The target was a nuclear transport factor 2 family protein from an Acidimicrobiia bacterium. Its binding site brought together one face of a helix, hydrophobic side chains from neighbouring strands, a loop bearing an aspartate, and the C-terminal end of the chain.

Target sequence: MADKQAVTELLNHAGVAYDVGDSDFLIGMFAPDDPVFAMTIAGGDPITFEGSEAIAGLFSGAMEEQTDQRRHVVTNLYFENETEDSITAISYLVLITVENGQLSVLSSGVYTDDCVRVGSDWKIQKRFLALDLPY

The starting binder, a nanobody of 118 residues: EVQLVESGGGLVQPGGSLTLSCAASGSILNKSSGAWYRQAPGKKRELVAGIIYDGVLFYADSVKGRFTISRDNAKNSVYLQMNSLRAEDTAVYYCAVVTGFFLEALHWGQGTLVTVSS

Modelled complex:
Amino acid sequence: MADKQAVTELLNHAGVAYDVGDSDFLIGMFAPDDPVFAMTIAGGDPITFEGSEAIAGLFSGAMEEQTDQRRHVVTNLYFENETEDSITAISYLVLITVENGQLSVLSSGVYTDDCVRVGSDWKIQKRFLALDLPY
Amino acid sequence: EVQLVESGGGLVQPGGSLTLSCAASGSILNKSSGAWYRQAPGKKRELVAGIIYDGVLFYADSVKGRFTISRDNAKNSVYLQMNSLRAEDTAVYYCAVVTGFFLEALHWGQGTLVTVSS
């Protein structure tokens, strides 16, 4: 049986890690072998980043360019396709920004996370983000 | 103002190759992300490939393995090498300067037509 509590904490922590720029956590939340981050933007053709180096570069570059305070709010989490060593998590993203005293919603989307057991931990093997609007 | 100039489009047979080039005025490409979009008749403009931030590359799944994006910061230019071309690659190709985590286009070129036909 998959550890749903550990996966829930991982995915919630990932949202906070994005917001505070915790690059070490963001790199470590993915499985070590052939991780994948893929996305669609407003229903377009899928875009895929393969491997730890590509994924890490994307995250660190985006964080260096950011000037606002963000809140990656991950909610409405449920699970599918459970095995002892793997599980799929589905969740919503609501991306909030605070800049110059103004609070607004930048975008929203749906995460589909294929998570796997790695030793005593749970990691993301593949993250797919269906992002509703670019930002 | 920023201006982007695409070149390299033309008529090519299926299985052929083309190289598209995009030259930018100023230093925008060597400090920002660059991308290629395409628009086929009756279709939305869609993202094809990009090079962002510290040289991270991305490709639409439909072109992965056939197209290669690269950047020459000294020439303020972005290139798209297109191999193994198919009829469905026929489109007007646009160079774009993109920003943000999810690649919002800030500036567009005028486009260059690529026609893949026997």
């Amino acid at each position: 049986m998959a550890d749903k509590q550990a996966v829930t904490e991982l995915l919630n922590h990932a949202g906070v890690a994005y917001d505070v720029g915790d690059s070490d956590f963001l790199i470590g939340m993915f499985a070590p072998d052939d991780p994948v981050f893929a996305m669609t933007i407003a229903g377009g053709d899928p875009i895929t980043f393969e491997g730890s180096e590509a994924i890490a570069g994307l995250f660190s570059g985006a964080m260096e360019e950011q000037t606002d305070q963000r809140r990656h709010v991950v909610t409405n989490l449920y699970f599918e396709n459970e095995t002892e060593d793997s599980i799929t998590a589905i969740s919503y993203l609501v991306l909030i920004t605070v800049e110059n005293g103004q609070l607004s919603v930048l975008s929203s989307g749906v995460y589909t996370d294929d998570c796997v057991r790695v030793g005593s931990d749970w990691k993301i093997q593949k993250r797919f983000l269906a992002l509703d609007l670019p930002y | 103002e920023v201006q982007l100039v695409e070149s390299g489009g033309g008529l090519v047979q299926p299985g052929g190759s083309l190289t598209l080039s995009c030259a930018a005025s100023g230093s925008i490409l060597n400090k920002s992300s660059g991308a290629w979009y395409r628009q086929a008749p009756g279709k939305k403009r869609e993202l094809v490939a990009g090079i962002i931030y510290d040289g991270v590359l991305f490709y639409a799944d439909s072109v992965k393995g056939r197209f290669t994006i690269s950047r020459d910061n000294a020439k303020n230019s972005v290139y798209l090498q297109m191999n193994s071309l198919r009829a469905e690659d026929t489109a007007v190709y646009y160079c774009a300067v993109v920003t943000g985590f999810f690649l919002e286009a800030l500036h567009w070129g005028q486009g260059t037509l690529v026609t893949v036909s026997s």

At the outset, the nanobody's framework lay along the target from Asp45 to Ile47. CDR2 covered target Ile47, Phe49 and the helix between Gly57 and Glu65, while CDR3 reached target Leu58, Phe59, Leu129, Leu131 and Tyr135.

All structures and binding effects described here were computed, and none is an experimental observation. Each variant was made from, and compared with, the best design up to that point, called the baseline.

## Variant 1: Gly100→Glu

The CDR3 mutation Gly100→Glu decreased predicted affinity. The glycine had made no steady contact with the target, yet with glutamate the nanobody could no longer be placed confidently. A charged side chain may have been hard to accommodate, or the loop may have needed the backbone freedom of glycine.

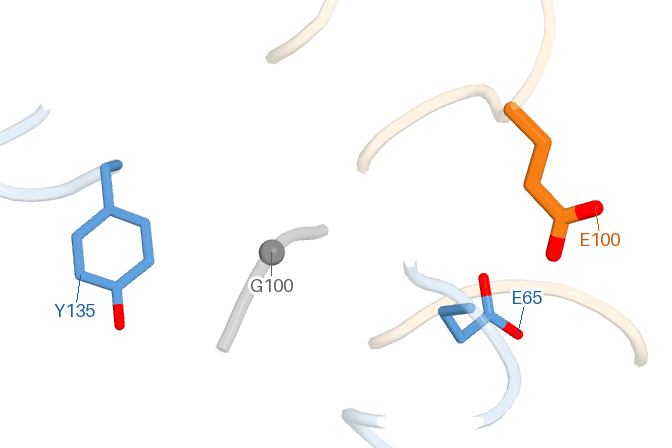
Gly100→Glu is overlaid on the earlier pose near target Glu65 and Tyr135, with the old residue in gray, the new in orange and the target's residues in blue. Each close-up shows one of several predicted models, with close polar atoms joined by dashes; some don't hold up in repeat predictions, and the text doesn't count them.

## Variant 2: Phe102→Asn/Glu104→Leu

With Phe102→Asn/Glu104→Leu in CDR3, predicted affinity was lower. Phe102 had rested against target Leu129, Leu131 and Tyr135, whereas Glu104 had only grazed Tyr135. No reliable pose emerged. A small polar amide seemed a poor substitute for a ring among those hydrophobic groups, although the two mutations were not separated.

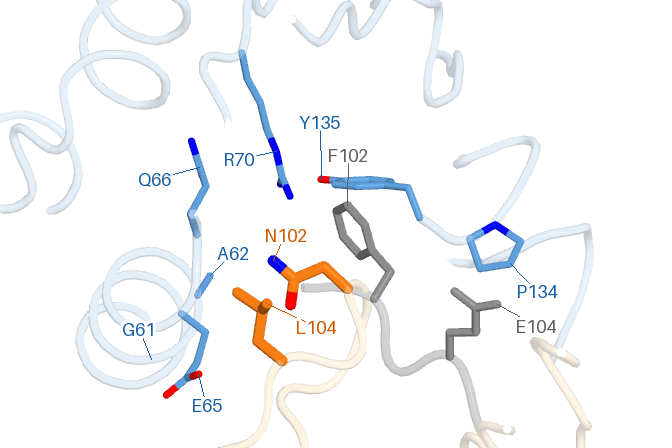
Phe102→Asn/Glu104→Leu is shown with target Ala62, Glu65, Pro134 and Tyr135.

## Variant 3: Asp54→Tyr/Phe101→Leu

Predicted affinity decreased when Asp54→Tyr/Phe101→Leu altered CDR2 and CDR3 together. Asp54 had brushed target Ser60, and Phe101 had packed against target Leu58 and Phe59. The new arrangement was too uncertain to interpret, so either the added bulk at 54 or the missing ring at 101 could have been responsible.

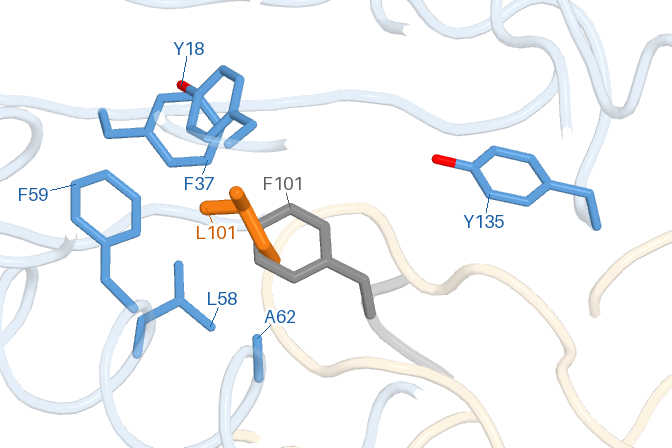
Phe101→Leu appears among target Tyr18, Phe37, Leu58 and Phe59.

## Variant 4: Leu103→Ala

Leu103→Ala in CDR3 increased predicted affinity greatly. The leucine had had no consistent partner, and the alanine only skimmed target Pro134 and Tyr135, but the nanobody shifted on the site. Framework Asp61 and Lys64 gained hydrogen bonds to the backbone of target Thr48, and binder Phe101 reached target Met39, while binder Phe102 left target Leu129.

The benefit was probably indirect, with the smaller side chain letting other residues settle more closely. This variant became the baseline.

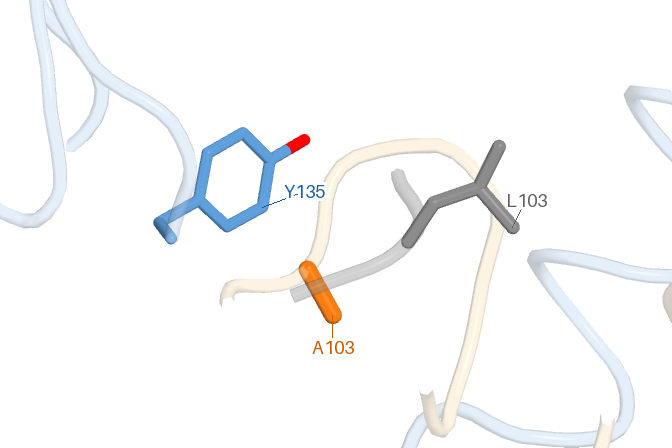
Leu103→Ala is shown beside target Tyr135, with the old binder superimposed on the new pose.

## Variant 5: Phe102→Leu

Predicted affinity was much lower after Phe102→Leu. In the new baseline, this CDR3 residue lay against target Met39 and Tyr135 and shared a backbone-to-backbone hydrogen bond with the latter. The leucine variant found no convincing placement. Since leucine is also nonpolar, the size or flat shape of the ring appeared to matter beyond hydrophobicity alone.

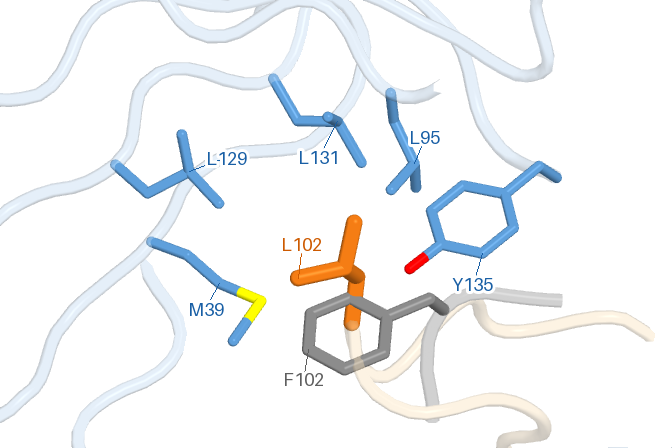
Phe102→Leu is drawn with target Met39, Leu129, Leu131 and Tyr135.

## Variant 6: Val56→Leu/Thr99→Lys

The pair Val56→Leu/Thr99→Lys gave higher predicted affinity. In CDR2, Val56 had scarcely reached target Phe49 and Gly57, whereas the longer leucine packed against target Leu58, as binder Phe102 now did too. In CDR3, position 99 made only glancing contact with target Glu65 before and after.

Fuller hydrophobic packing around target Leu58 was a plausible cause, although attraction between lysine and glutamate could also have contributed. Both mutations were carried forward, joining Ala103 in the baseline.

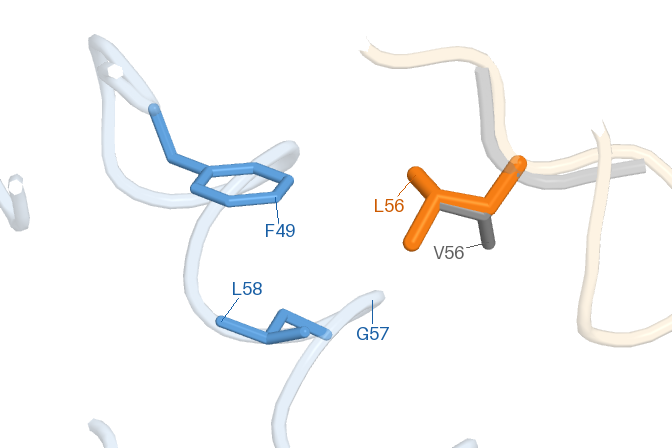
Val56→Leu is shown with target Phe49, Gly57 and Leu58.

## Variant 7: Phe102→Leu

Made on this baseline, Phe102→Leu decreased predicted affinity sharply. The phenylalanine had touched target Met39, Leu58, Ala62 and Tyr135, spanning strand, helix and C-terminus. Leucine kept the backbone hydrogen bond to Tyr135 but packed against target Ile41 and Leu131 instead, which suggested that it could not bridge to the helix. In the framework, Glu46 lost its hydrogen bond to the backbone of target Asp45, and Asp61 parted from target Ile47.

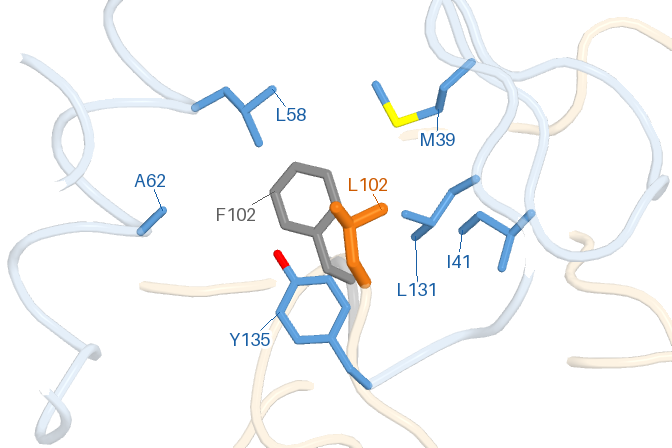
Phe102→Leu appears with target Met39, Ile41, Leu58, Ala62, Leu131 and Tyr135.

## Variant 8: Val98→Leu/Phe102→Leu

Predicted affinity was lower with Val98→Leu/Phe102→Leu in CDR3. Neither side chain at 98 engaged the target steadily. Leu102 held on to target Tyr135 but traded Met39, Leu58 and Ala62 for Ile41 and Leu131. Elsewhere, framework Asp61 lost target Ile47, framework Lys44 bonded to the backbone of target Ala42, and binder Leu56 reached target Phe49. These additions may have softened the loss seen with leucine at 102 alone.

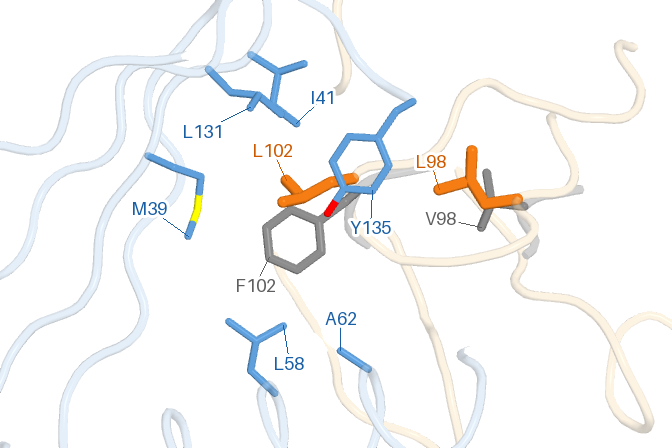
Val98→Leu/Phe102→Leu is shown with target Met39, Ile41, Leu58, Leu131 and Tyr135.

## Variant 9: Ser32→Asn/Tyr53→Lys

Ser32→Asn/Tyr53→Lys brought a decrease in predicted affinity. Position 32, in CDR1, had no lasting contact in either form. Tyr53 in CDR2 had lain across target Gly61, Ala62 and Glu65, but lysine merely brushed Glu65, and binder Leu56 slipped from target Leu58 to Gly57. Poorer coverage of the helix was the likeliest explanation.

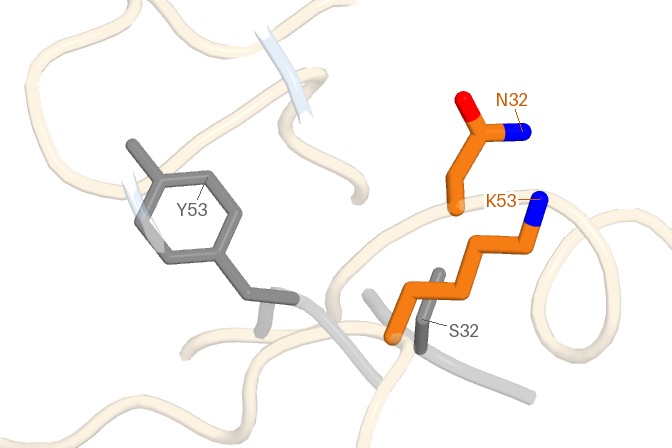
Ser32→Asn/Tyr53→Lys is shown with the old binder laid onto the new pose and no target residue near enough to draw.

## Variant 10: Gly100→Glu

When Gly100→Glu was introduced into the current baseline, predicted affinity was far lower. As in the starting design, the glycine had no steady partner and the glutamate variant had no dependable pose. Direct contacts did not explain the result, but its recurrence pointed to a constraint on space, charge or loop shape.

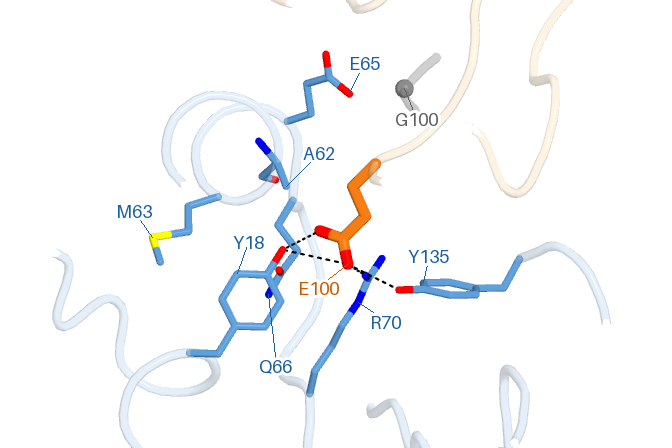
Gly100→Glu is drawn with target Tyr18, Ala62, Glu65, Gln66 and Arg70.

## Variant 11: Tyr53→Lys

On its own, Tyr53→Lys decreased predicted affinity. The tyrosine's packing against target Gly61, Ala62 and Glu65 disappeared, and binder Leu56 again lost target Leu58. Lysine formed no stable contact despite the nearby glutamate. The mutation at 32 was therefore not needed for a loss, and this patch seemed to prefer a broad ring to a complementary charge.

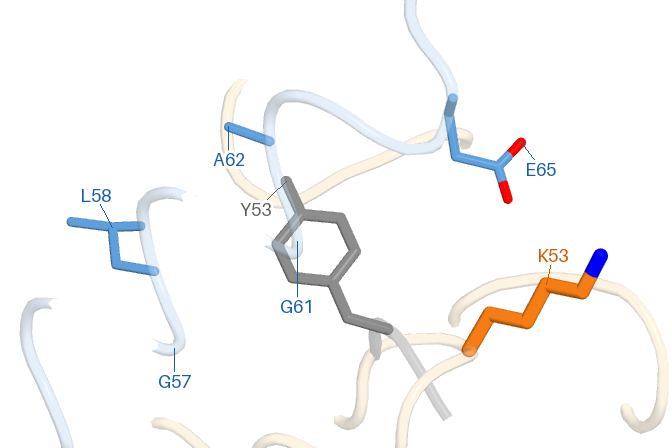
Tyr53→Lys is shown beside target Leu58, Gly61, Ala62 and Glu65.

## Variant 12: Gly34→Glu/Phe102→Leu

A large decrease in predicted affinity followed Gly34→Glu/Phe102→Leu. Gly34 in CDR1 had made no regular contact, while Phe102 had joined target Met39, Leu58, Ala62 and Tyr135. The complex could not be modelled with confidence. Because leucine at 102 was already very costly alone, the effect of the glutamate remained unknown.

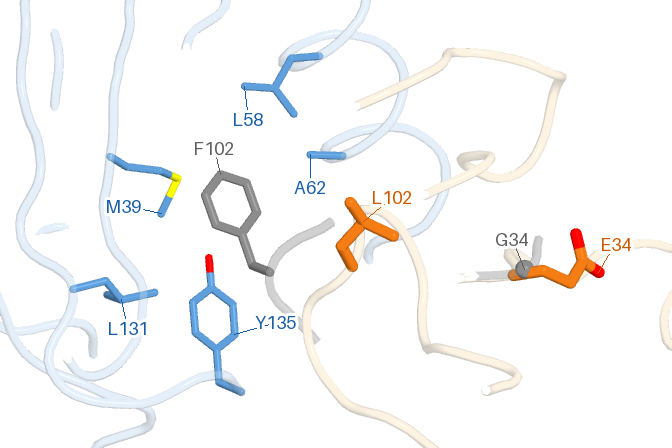
Gly34→Glu/Phe102→Leu is overlaid on the earlier pose with target Met39, Leu58, Ala62 and Tyr135.

## Variant 13: Glu104→Lys

Glu104→Lys left predicted affinity essentially unchanged. This CDR3 glutamate had rested on target Pro134, and lysine kept that contact while adding target Tyr135. Tolerance of a charge reversal suggested that the contact depended little on the charged tip of the side chain. The baseline kept Glu104.

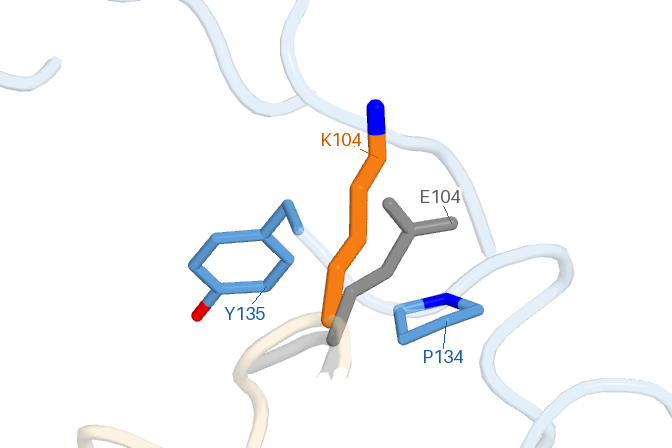
Glu104→Lys appears next to target Pro134 and Tyr135.

## Variant 14: Asp54→Asn/Leu106→Asp

For Asp54→Asn/Leu106→Asp, predicted affinity was much lower. Neither original residue had held a steady contact, nor did the new Asp106 in CDR3. In CDR2, Asn54 hydrogen-bonded to the backbone of target Gly57, Tyr53 bonded to target Glu64, and Leu56 reached target Phe49. However, binder Tyr53 lost target Ala62, and binder Phe102 lost target Leu58.

The new polar bonds may not have repaid the lost packing, or aspartate may have unsettled CDR3. The pair left both possibilities open.

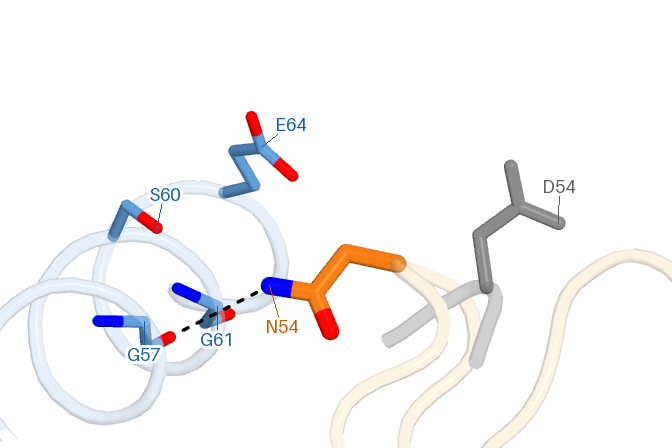
Asp54→Asn is shown with target Gly57, Ser60, Gly61 and Glu64.

## Variant 15: Phe101→Tyr/Phe102→Tyr

Predicted affinity decreased steeply with Phe101→Tyr/Phe102→Tyr. Phe101 had nestled among target Met39, Ile47, Phe49 and Leu58, and Phe102 against target Met39, Leu58, Ala62 and Tyr135. With a hydroxyl on each ring, no trustworthy pose was found. Burying a polar group in such nonpolar surroundings was probably costly, though the penalty could not be assigned to either position.

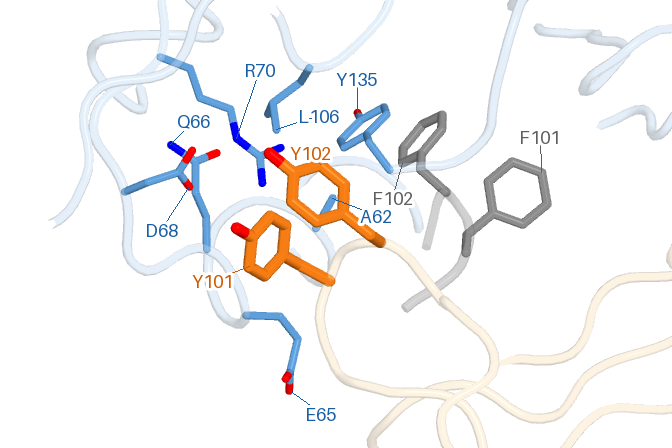
Phe101→Tyr/Phe102→Tyr is superimposed on the earlier pose near target Ala62, Glu65, Gln66, Arg70 and Tyr135.

## Variant 16: Tyr53→Thr

Tyr53→Thr made predicted affinity far lower. Packing across target Gly61, Ala62 and Glu65 gave way to a hydrogen bond from the threonine's backbone to Glu65, which also bonded to binder Ser33 and the backbone of binder Gly100. Binder Phe102 exchanged target Leu58 for Leu131, and framework Glu46 lost its bond to target Asp45. Hydrogen bonds to a glutamate must compete with water, and here they apparently could not replace the ring.

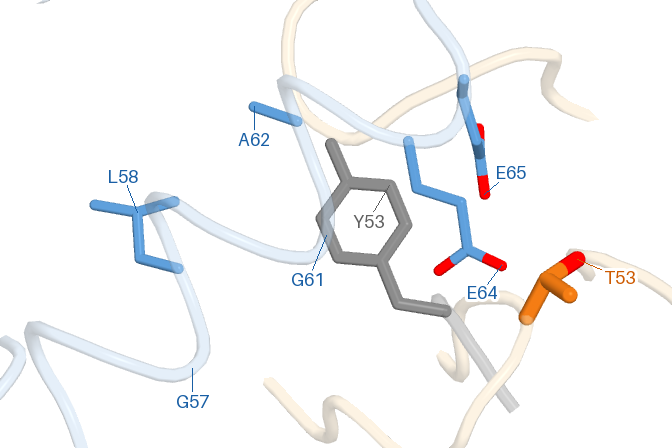
Tyr53→Thr is drawn beside target Gly61, Ala62, Glu64 and Glu65.

## Variant 17: Tyr53→Arg/Phe102→Leu

With Tyr53→Arg/Phe102→Leu, predicted affinity decreased greatly. Arginine replaced the tyrosine's helix packing with a salt bridge to target Glu64, and Leu102 again left target Met39, Leu58 and Ala62 for Ile41 and Leu131. Binder Ser33 and Lys99 gained hydrogen bonds to target Glu65 and Thr67, respectively, and framework Glu46 no longer sat close to the like charge of target Asp45. These polar gains seemed insufficient to offset the removal of both rings.

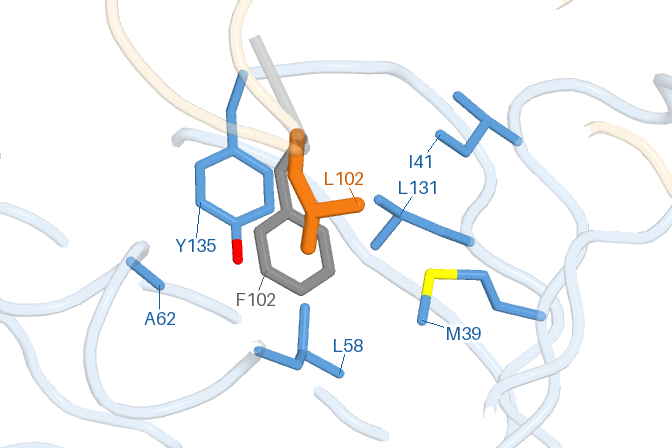
Phe102→Leu is shown among target Met39, Ile41, Leu58, Ala62, Leu131 and Tyr135.

## Variant 18: Lys99→Gln/Phe102→Met

Predicted affinity was lower for Lys99→Gln/Phe102→Met. Glutamine gave up the lysine's faint contact with target Glu65. Methionine preserved packing against target Met39 and Tyr135, along with the backbone hydrogen bond, but touched target Leu131 in place of Leu58 and Ala62. Like leucine, it missed the helix, although removing the charge at 99 may also have mattered.

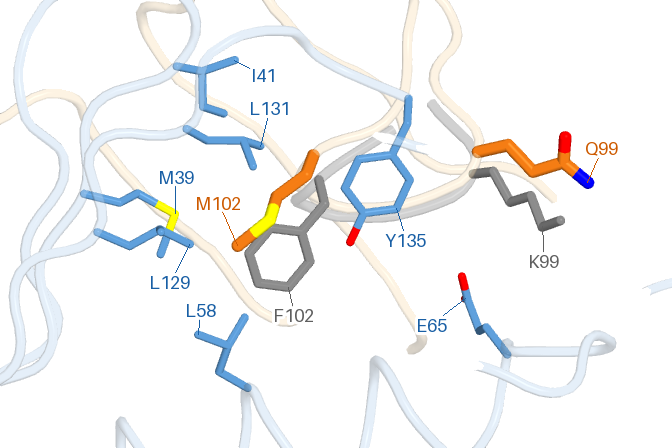
Lys99→Gln/Phe102→Met appears with target Met39, Leu58, Glu65, Leu131 and Tyr135.

## The resulting design and the target's preferences

The best design was variant 6, which carried Val56→Leu/Thr99→Lys/Leu103→Ala. Its predicted affinity was much higher than that of the starting nanobody, and its interface was modelled with moderate confidence.

Final sequence: EVQLVESGGGLVQPGGSLTLSCAASGSILNKSSGAWYRQAPGKKRELVAGIIYDGLLFYADSVKGRFTISRDNAKNSVYLQMNSLRAEDTAVYYCAVVKGFFAEALHWGQGTLVTVSS

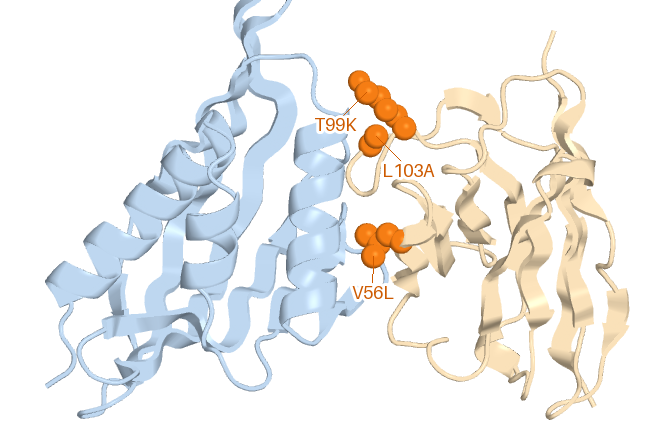
The whole final complex is shown with the target in pale blue, the binder in pale orange and the side chains that differ from the start as orange spheres.

The predictions favored an interface built on aromatic packing. Binder position 102 did best as phenylalanine, linking the target's helix to its Met39 and Tyr135, and position 53 as tyrosine, lying over the small target residues Gly61 and Ala62. Binder Phe101 occupied the adjoining hydrophobic patch, although it was never mutated alone. Framework Asp61, Ser62 and Lys64 supplied hydrogen bonds along target Asp45 to Thr48, and binder Leu47 and Phe58 covered target Ile47, but none of these was varied.

Around this core, the predictions favored a small side chain at binder position 103, glycine over glutamate at 100, and leucine at 56 together with lysine at 99, while position 104 accepted either charge. They disfavored aliphatic replacements at 102, tyrosines at both 101 and 102, and the pairing of Asn54 with Asp106. More generally, they weighed against giving up packing on the target's helix in return for extra hydrogen bonds or a salt bridge.